# Designing a minibinder for bacterial Endonuclease V

Target, bacterial Endonuclease V: MSYKKNIPEEVHPWHLPPKEAIALQNKLSSQLRDEPLSLDSVSHIAGVDVSVKNDVSQAAVVVLTFPEMEVVEVRRAKRPTDYPYVPGLLTFREGPVLLEAFQQLEIIPDVYLFDGMGRIHPRKMGIGAHMGLWLQAPTIGVGKSHLTGSYDEPGPEKGDMSPLTYKGEQLGVVLRTRTNVKPVYVSAGHRMDLPSAIALVLACTPKYRLPTPIRAAHNAAGEY

Starting binder: MSEGSKRFLAQFASEQTRNDVRFLRKLRAKGALTEGARKLLEVLEVVDREARAYEKRTGKPKE

This is the structural model for those sequences.
């Protein structure tokens, strides 16, 4: 894979103590871009997840056709888990192994869906947003549990949603993807806007709580 | 979908909404519309209809 075409050669070091990591997140957040992405411009969509077992992190990137959602590429990487879990600093734990998986891609996805936050994050730098800057690509975060922000519980039916706000700013939505099942936290990452993120997540979530690309990535990441 | 959720999405109505409706209708015509995509189409058709009604009343596209 040509690294000059897809992933910048140098962005920042990963081995940063938490205080420096937070400062870096604040600095990088100004680089995030709002861009619409229409459904008819998407041919390939990636799901992204990382699993940790016995101090080994495994990243998986699964590329699917859109809208058919047929798997066409699976890439994995493993690294020793060498950064502690700290809420809000997940990217510093998982970023290196994700980059190794992304470097293997032959099909360049039009958008990446991360199992993890986009801009719903104290510094707008959830793993989807942060990795979107490295990829210079459209990214979406789909979180499974509350990290930050305030919201009213959305209605119980598939498609119901409520805005999520933090310090007076709307960072995303809490979206009911499956009737009477716990909602998900949807936010733009990079080169993405919120309406496009919502539309893509709904289009990719036909049955289960989590989108098909993310479920595929979760299964692949769990196969050590 | 609740009326509150529809009103929230209507705030984002745009030319992209119309394009997405056209795309999803093409999938429906081919028998390729998944359940998630069907729910999305239902919502976007409402949003698009409301945006068009606004244009007719005001002569301006919805922002």
């Amino acid at each position: 894979m040509s690294y000059k075409k897809n992933i910048p050669e140098e962005v920042h070091p990963w081995h940063l103590p938490p205080k420096e990591a937070i400062a870096l997140q604040n600095k990088l957040s100004s680089q995030l871009r709002d861009e619409p992405l229409s459904l008819d411009s998407v041919s390939h969509i990636a799901g992204v997840d990382v699993s940790v077992k016995n101090d080994v992190s495994q990243a998986a990137v699964v590329v699917l056709t859109f809208p058919e959602m047929e798997v066409v590429e699976v890439r994995r990487a493993k690294r020793p888990t060498d950064y502690p879990y700290v809420p809000g600093l997940l990217t510093f734990r998982e970023g290196p192994v994700l980059l190794e998986a992304f470097q293997q891609l032959e099909i360049i996805p039009d958008v990446y869906l991360f199992d993890g936050m986009g801009r719903i994050h104290p510094r707008k730098m959830g793993i989807g947003a942060h990795m979107g800057l490295w990829l210079q690509a459209p990214t979406i975060g789909v979180g499974k549990s509350h990290l930050t922000g305030s919201y009213d519980e959305p209605g119980p039916e598939k498609g119901d949603m409520s805005p999520l706000t933090y310090k007076g700013e709307q960072l995303g939505v809490v979206l009911r993807t499956r009737t009477n099942v716990k909602p998900v936290y949807v936010s733009a990452g990079h080169r993405m806007d919120l309406p496009s993120a919502i539309a893509l997540v709904l289009a990719c979530t036909p049955k289960y709580r989590l989108p098909t690309p993310i479920r595929a990535a979760h299964n692949a990441a769990g196969e050590y | 979908m609740s009326e509150g959720s529809k009103r929230f999405l209507a705030q984002f109505a745009s030319e992209q909404t119309r394009n997405d409706v056209r795309f999803l209708r093409k999938l429906r015509a081919k028998g390729a519309l998944t359940e998630g995509a069907r729910k999305l189409l239902e919502v976007l058709e409402v949003v698009d209809r409301e945006a068009r009604a606004y244009e007719k009343r005001t002569g301006k596209p919805k922002e």

All structures and effects on binding described here are a model's predictions, not measurements.

## The first helix and the loop at position 34

The first candidate changes the binder's Ser5 to Phe, Phe8 to Leu and Leu27 to Met. Ser5 hydrogen-bonds to the backbone of target Met161, Phe8 lies against target Met161, Pro163, Gln170 and Val173, and Leu27 meets target Pro67. The candidate is predicted to bind far worse, and the starting design remains the incumbent, the best so far. No reliable binding mode emerges. Losing a hydroxyl and shrinking a well-surrounded aromatic side chain are both plausible causes.

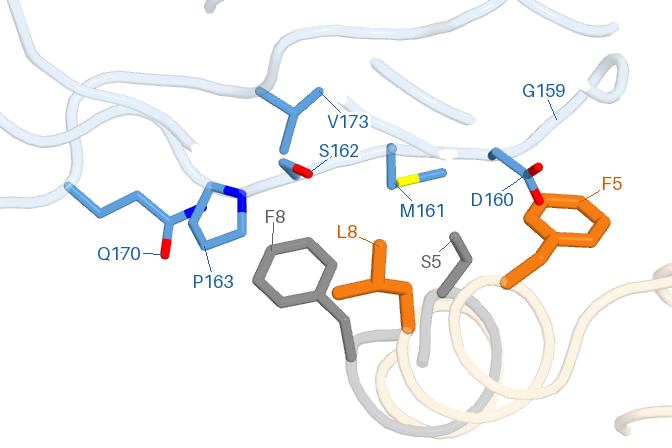
Phe8 to Leu and Ser5 to Phe near target Met161, Pro163, Gln170 and Val173, with old side chains gray, new ones orange and target residues blue. Only one of the repeated predictions is pictured each time, with dashes for its possible hydrogen bonds; a bond that most other predictions lack is treated as absent in the text.

Next, Thr34 to Phe alters a binder loop residue that only grazes target Ala203 and Pro206. The modelled interaction gets stronger, making this the incumbent. Phe34 rests on Ala203, suggesting that its ring reaches nonpolar surface that threonine leaves mostly uncovered in this design.

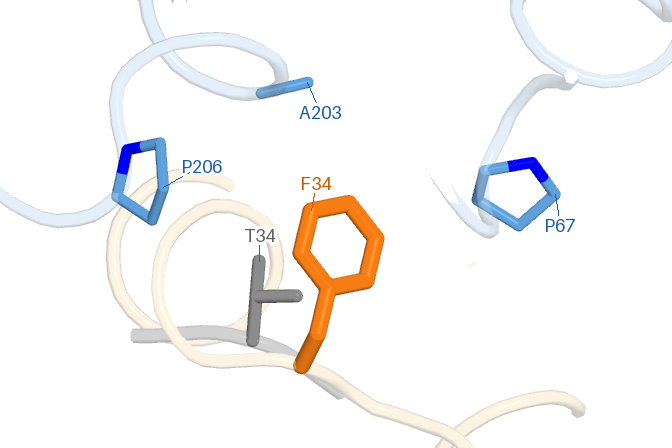
Thr34 to Phe beside target Pro67, Ala203 and Pro206.

The following candidate combines Lys26 to Arg, Ala37 to Val and Arg49 to Ala. Of these binder residues, only Ala37 reaches the target, brushing Ala203. The set is expected to help and is carried forward. Val37 lightly touches target Pro67 and Ala203, while the other two stay out of steady contact. Elsewhere, binder Phe34, Leu40 and Val43 gain contact with target Glu68, Leu39 and Leu202, respectively. The binder may sit more snugly, but no single mutation can take the credit.

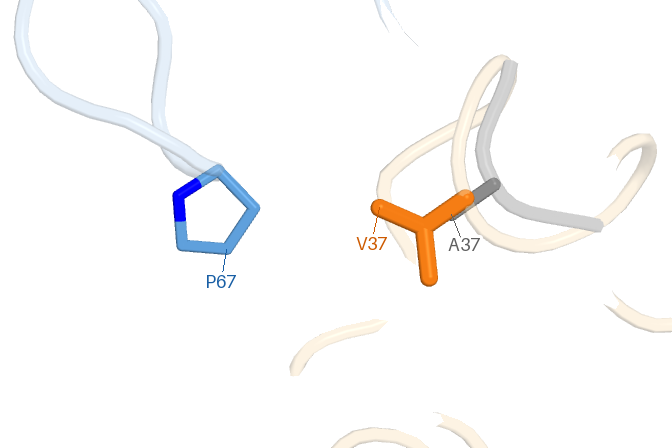
Ala37 to Val near target Pro67.

## Contacts and outer faces of the helices

Phe8 to Leu now comes with Asp20 to Asn and Phe23 to Ser. Binder Phe8 occupies its site by target Met161, Asp20 touches target Leu39 and hydrogen-bonds to its backbone, and Phe23 covers target Leu39 and Asp40. This is predicted to impair binding severely. The model cannot place the binder with confidence, perhaps because two aromatic contacts are cut back at once.

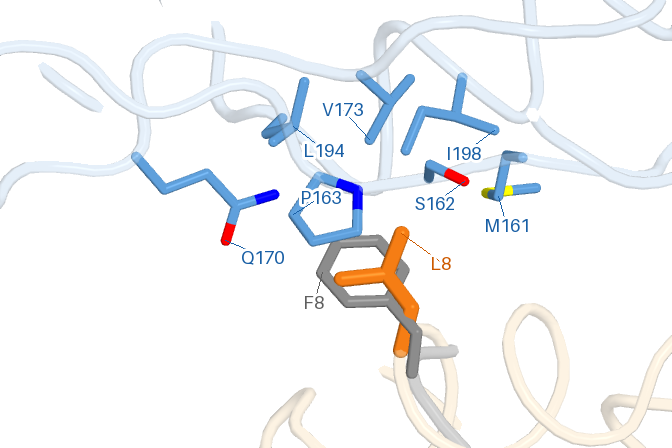
Phe8 to Leu among target Met161, Pro163, Val173, Leu194 and Ile198.

Ala51 to Asn changes a position in the binder's third helix with no lasting target contact. The modelled interaction becomes much weaker. Asn51 makes no contact either, but binder Phe8 trades target Pro163 for Leu194 and Ile198, and binder Phe34 and Lys39 lose target Glu68 and Lys158. Asparagine favors helices less than alanine, so an indirect effect is possible, though the contacts give no clear explanation.

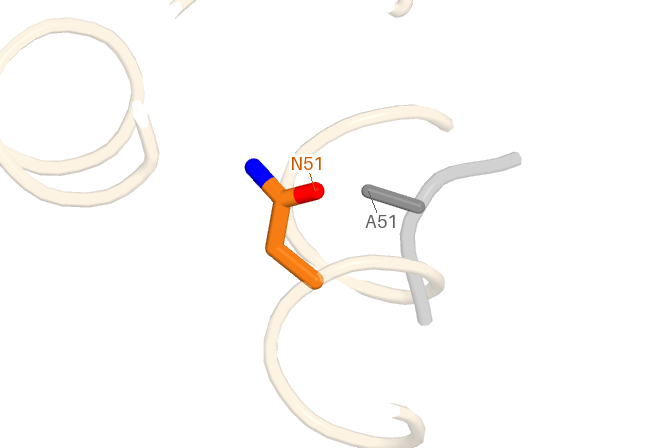
Ala51 to Asn, with no target residue close enough to draw.

Another candidate changes Leu9 to His, Leu24 to Tyr and Leu40 to Val. Binder Leu9 touches target Met161 and Ile198, Leu24 touches target Leu39, and Leu40 nestles among target Leu39, Ala199, Leu202 and Ala203. These mutations are expected to hurt badly, and no dependable complex is found. Leucine probably suits these greasy surfaces better than polar histidine, bulky tyrosine or shorter valine, although their effects cannot be separated.

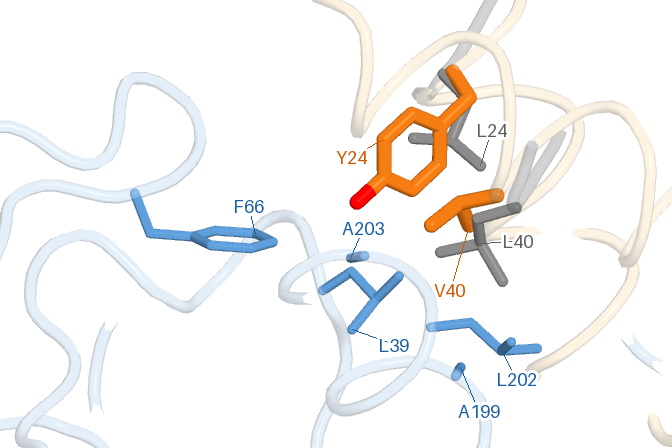
Leu40 to Val and Leu24 to Tyr near target Leu39, Phe66, Ala199, Leu202 and Ala203.

## The loop residues and the nearby leucines

Phe12 to Trp enlarges a binder loop residue that leans on target Pro195. Predicted binding is far worse. Trp12 keeps Pro195 and adds target Leu194, but binder Lys39 loses a hydrogen bond to the backbone of target Lys158. The larger ring may not be easily accommodated in this particular background.

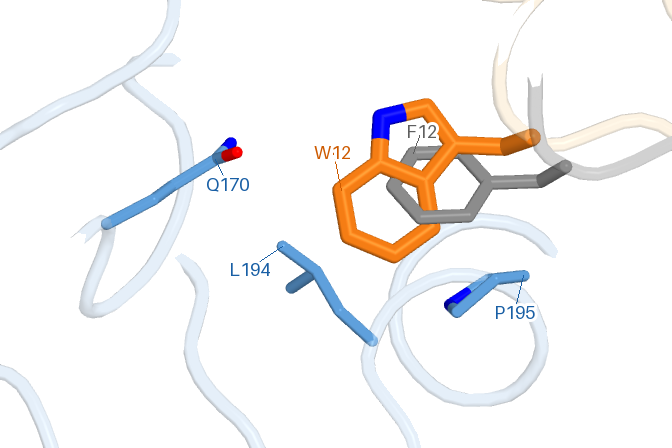
Phe12 to Trp beside target Gln170, Leu194 and Pro195.

Leu24 to Val, Phe34 to Val and Glu35 to Met follow. Binder Leu24 contacts target Leu39, Phe34 contacts target Pro67 and Glu68, and Glu35 contacts target Pro206. Together they are predicted to diminish binding. Met35 retains Pro206 and Val34 retains only Pro67. Val24 scarcely reaches target Leu39, which binder Leu40 also loses. Despite gains elsewhere, thinner coverage of that leucine may be the cost.

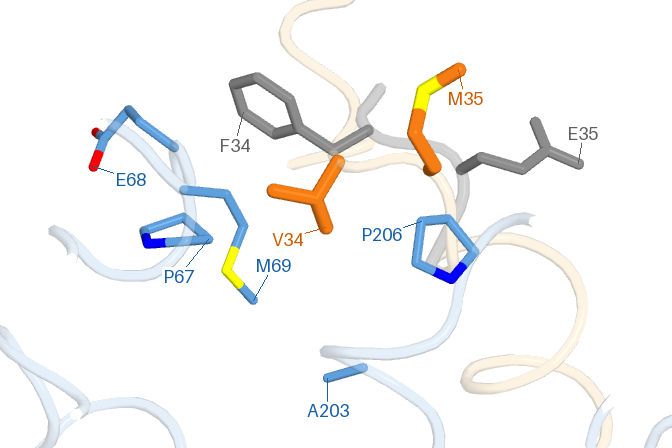
Phe34 to Val and Glu35 to Met near target Pro67, Glu68 and Pro206.

The next candidate carries Ser5 to Leu, Leu24 to Met and Leu40 to Lys. Binder Ser5 bonds to the backbone of target Met161, both leucines touch target Leu39, and Leu40 also meets target Ala199, Leu202 and Ala203. The modelled interaction weakens drastically, leaving no trustworthy binding mode. Leu5 cannot supply serine's hydrogen bond, and Lys40 would bring a charge into a hydrophobic patch. Either could be responsible.

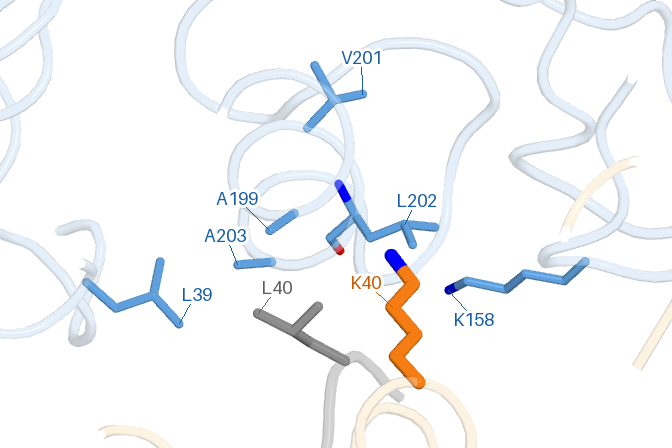
Leu40 to Lys, laid onto the earlier design's pose, near target Leu39, Ala199, Leu202 and Ala203.

Leu9 to Pro replaces the binder side chain that sits against target Met161 and Ile198. It is predicted to bind far worse, again without a convincing placement. Proline lacks leucine's reach and the backbone amide hydrogen that a helix uses, so it probably disturbs both the contact and the first helix.

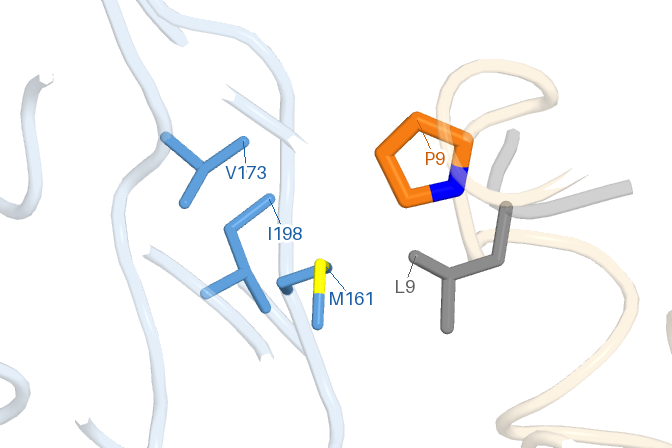
Leu9 to Pro near target Met161, Val173 and Ile198.

Phe34 to Thr restores the binder's original residue where the ring now touches target Pro67 and Glu68. The reversal is predicted to improve binding and becomes the incumbent. Thr34 only skims those residues, so the contacts do not explain the gain. Arg26, Val37 and Ala49 have entered the binder since phenylalanine was favored, and they may have changed what fits here.

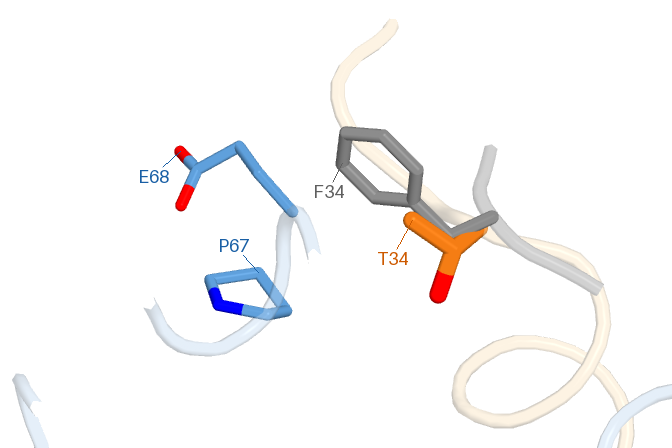
Phe34 to Thr beside target Pro67 and Glu68.

With Thr34 restored, Phe12 to Trp is tried again where the binder meets target Pro195. It is expected to hurt substantially. Trp12 touches both Pro195 and target Ile198, so the added contact offers no explanation for the loss.

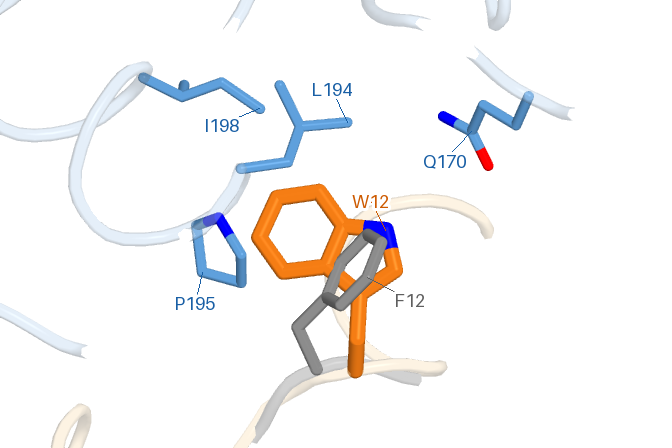
Phe12 to Trp near target Gln170, Leu194, Pro195 and Ile198.

## The binder's tail and the second and third helices

Glu63 to Arg reverses the charge of the binder's terminal residue, which has no stable target contact. Predicted binding is about the same, and the incumbent stays. Arg63 also remains clear of the target, which probably explains the indifference.

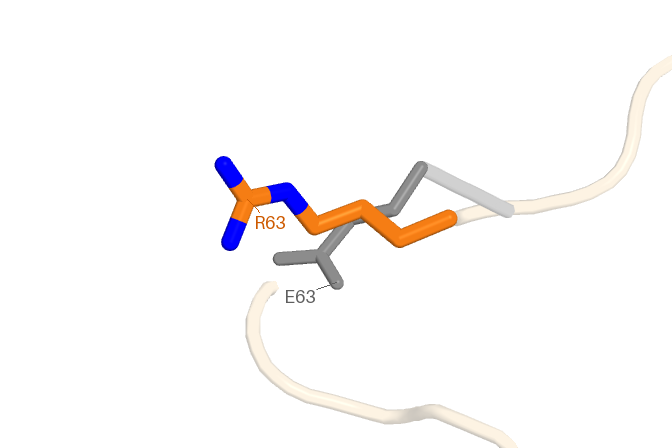
Glu63 to Arg, with no target residue close enough to draw.

Ala10 to Ser, Arg18 to Lys and Val37 to Ala come next. Only binder Val37 reaches the target, lightly, at Phe66, Pro67 and Ala203. The modelled interaction gets much weaker. Ser10 and Lys18 make no steady contact, and Ala37 grazes target Leu202 and Ala203. Binder Glu35 loses target Pro206, while binder Phe23 gains target Phe66 and Pro67. These small exchanges do not account for so large a drop.

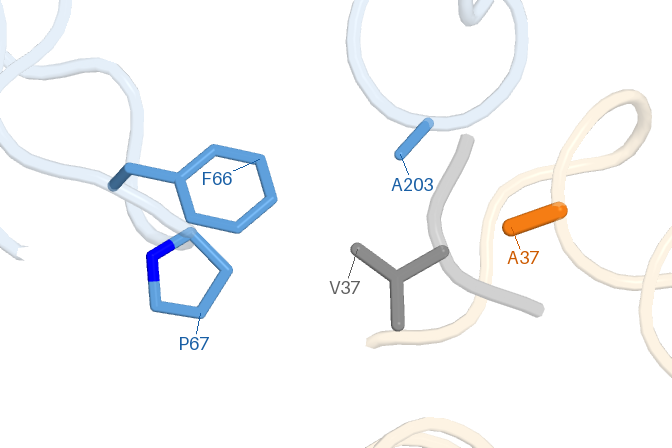
Val37 to Ala near target Phe66, Pro67 and Ala203.

Another candidate changes Phe23 to Tyr, Val37 to Ser and Lys39 to Arg. Binder Phe23 lies on target Leu39 and Asp40, Val37 brushes target Phe66, Pro67 and Ala203, and Lys39 rests against target Lys158. Little change in binding is predicted, so the mutations are not kept. Tyr23 preserves the ring's contacts, Ser37 stays marginal, and Arg39 puts its positive charge close to that of Lys158. The changes may each be tolerated, or may offset one another.

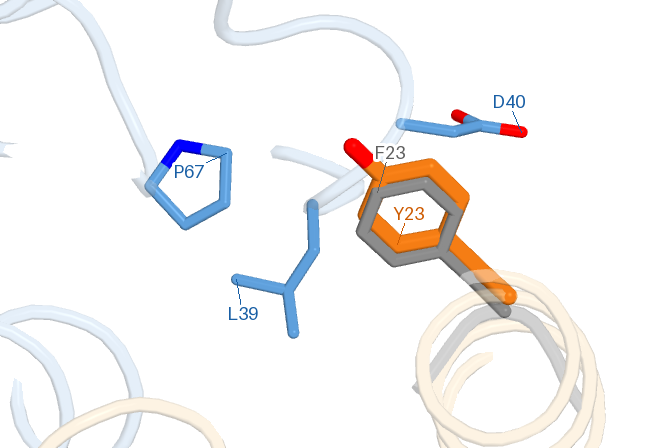
Phe23 to Tyr beside target Leu39, Asp40 and Pro67.

## Around target Pro195 and Asp40

Phe12 to Trp, Val37 to Ala and Ala51 to Asn are now combined. Binder Phe12 touches target Pro195, Val37 skims target Phe66, Pro67 and Ala203, and Ala51 has no steady contact. The combination is predicted to boost binding greatly and becomes the incumbent.

The binder shifts on the target. Trp12 covers target Pro195 and Ile198, Ala37 settles against target Leu202, and Asn51 stays out of contact. Binder Ser5 gains a hydrogen bond to target Asp160, and binder Gln16 and Asp20 move onto Pro195. In exchange, Gln16 gives up hydrogen bonds to target Leu37 and Ser196, and binder Leu9 leaves Ile198. Each mutation has appeared in a candidate predicted to bind far worse, so the benefit seems to depend on their combination. Perhaps the smaller residue at 37 permits a position that suits tryptophan.

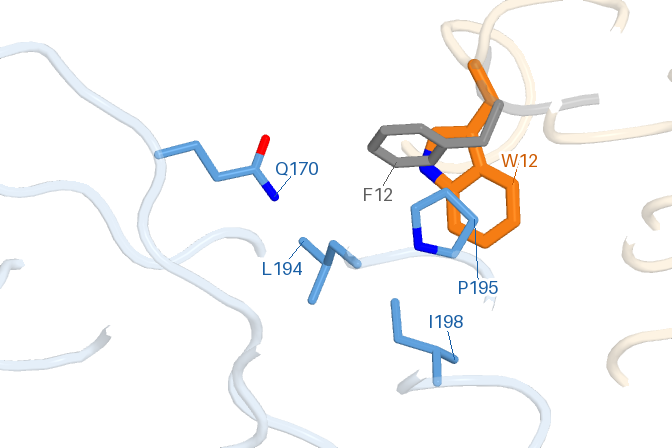
Phe12 to Trp among target Gln170, Leu194, Pro195 and Ile198.

Arg22 to Lys changes a binder residue in glancing contact with target Asp40. The modelled interaction is essentially unchanged, and the incumbent stays. Lys22 keeps the charge but has no steady contact, suggesting that the original one contributes little.

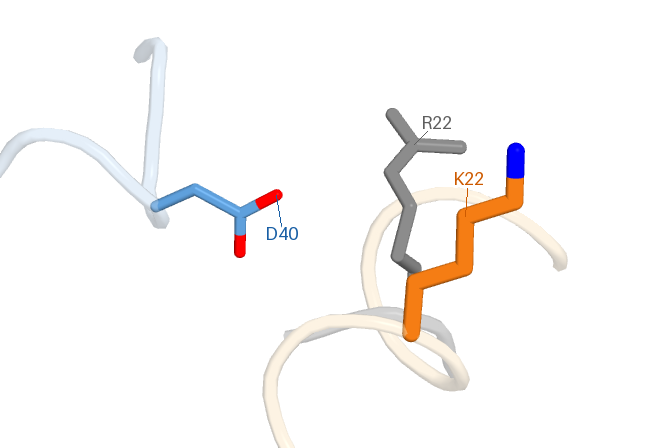
Arg22 to Lys near target Asp40.

## What the target wants

The best design carries Phe12 to Trp, Lys26 to Arg, Arg49 to Ala and Ala51 to Asn. It is predicted to bind far better than the starting design, with a confidently modelled interface.

Its sequence: MSEGSKRFLAQWASEQTRNDVRFLRRLRAKGALTEGARKLLEVLEVVDAENRAYEKRTGKPKE

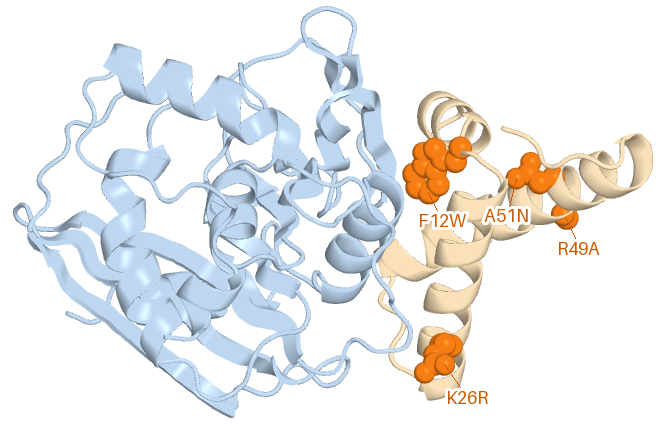
The whole final complex, with the target pale blue, the binder pale orange and side chains that differ from the start as orange spheres.

The predictions favor hydrophobic anchors on the binder: Phe8 and Leu9 at the target's Met161 strand, an aromatic ring at 23 over target Leu39, Phe66 and Ala199, Leu27 by target Pro67, and Leu40 against target Ala199 and Leu202. Position 12 covers target Pro195, with tryptophan favored only alongside Ala37 and Asn51.

Polar contacts frame these anchors in the model. Binder Ser5 hydrogen-bonds to target Asp160 and Met161, while binder Thr34 and Lys39 bond to the backbones of target Leu202 and Lys158. Binder Arg26 and Glu35 form salt bridges with target Asp40 and Lys158, respectively.

The predictions disfavor proline at binder position 9 and, on the evidence of grouped mutations, bulk at 5, a smaller residue at 8, serine at 23, and valine or lysine at 40. Preferences at 12, 34, 37 and 51 appear to depend on the rest of the binder, so mutations there are best judged in combination.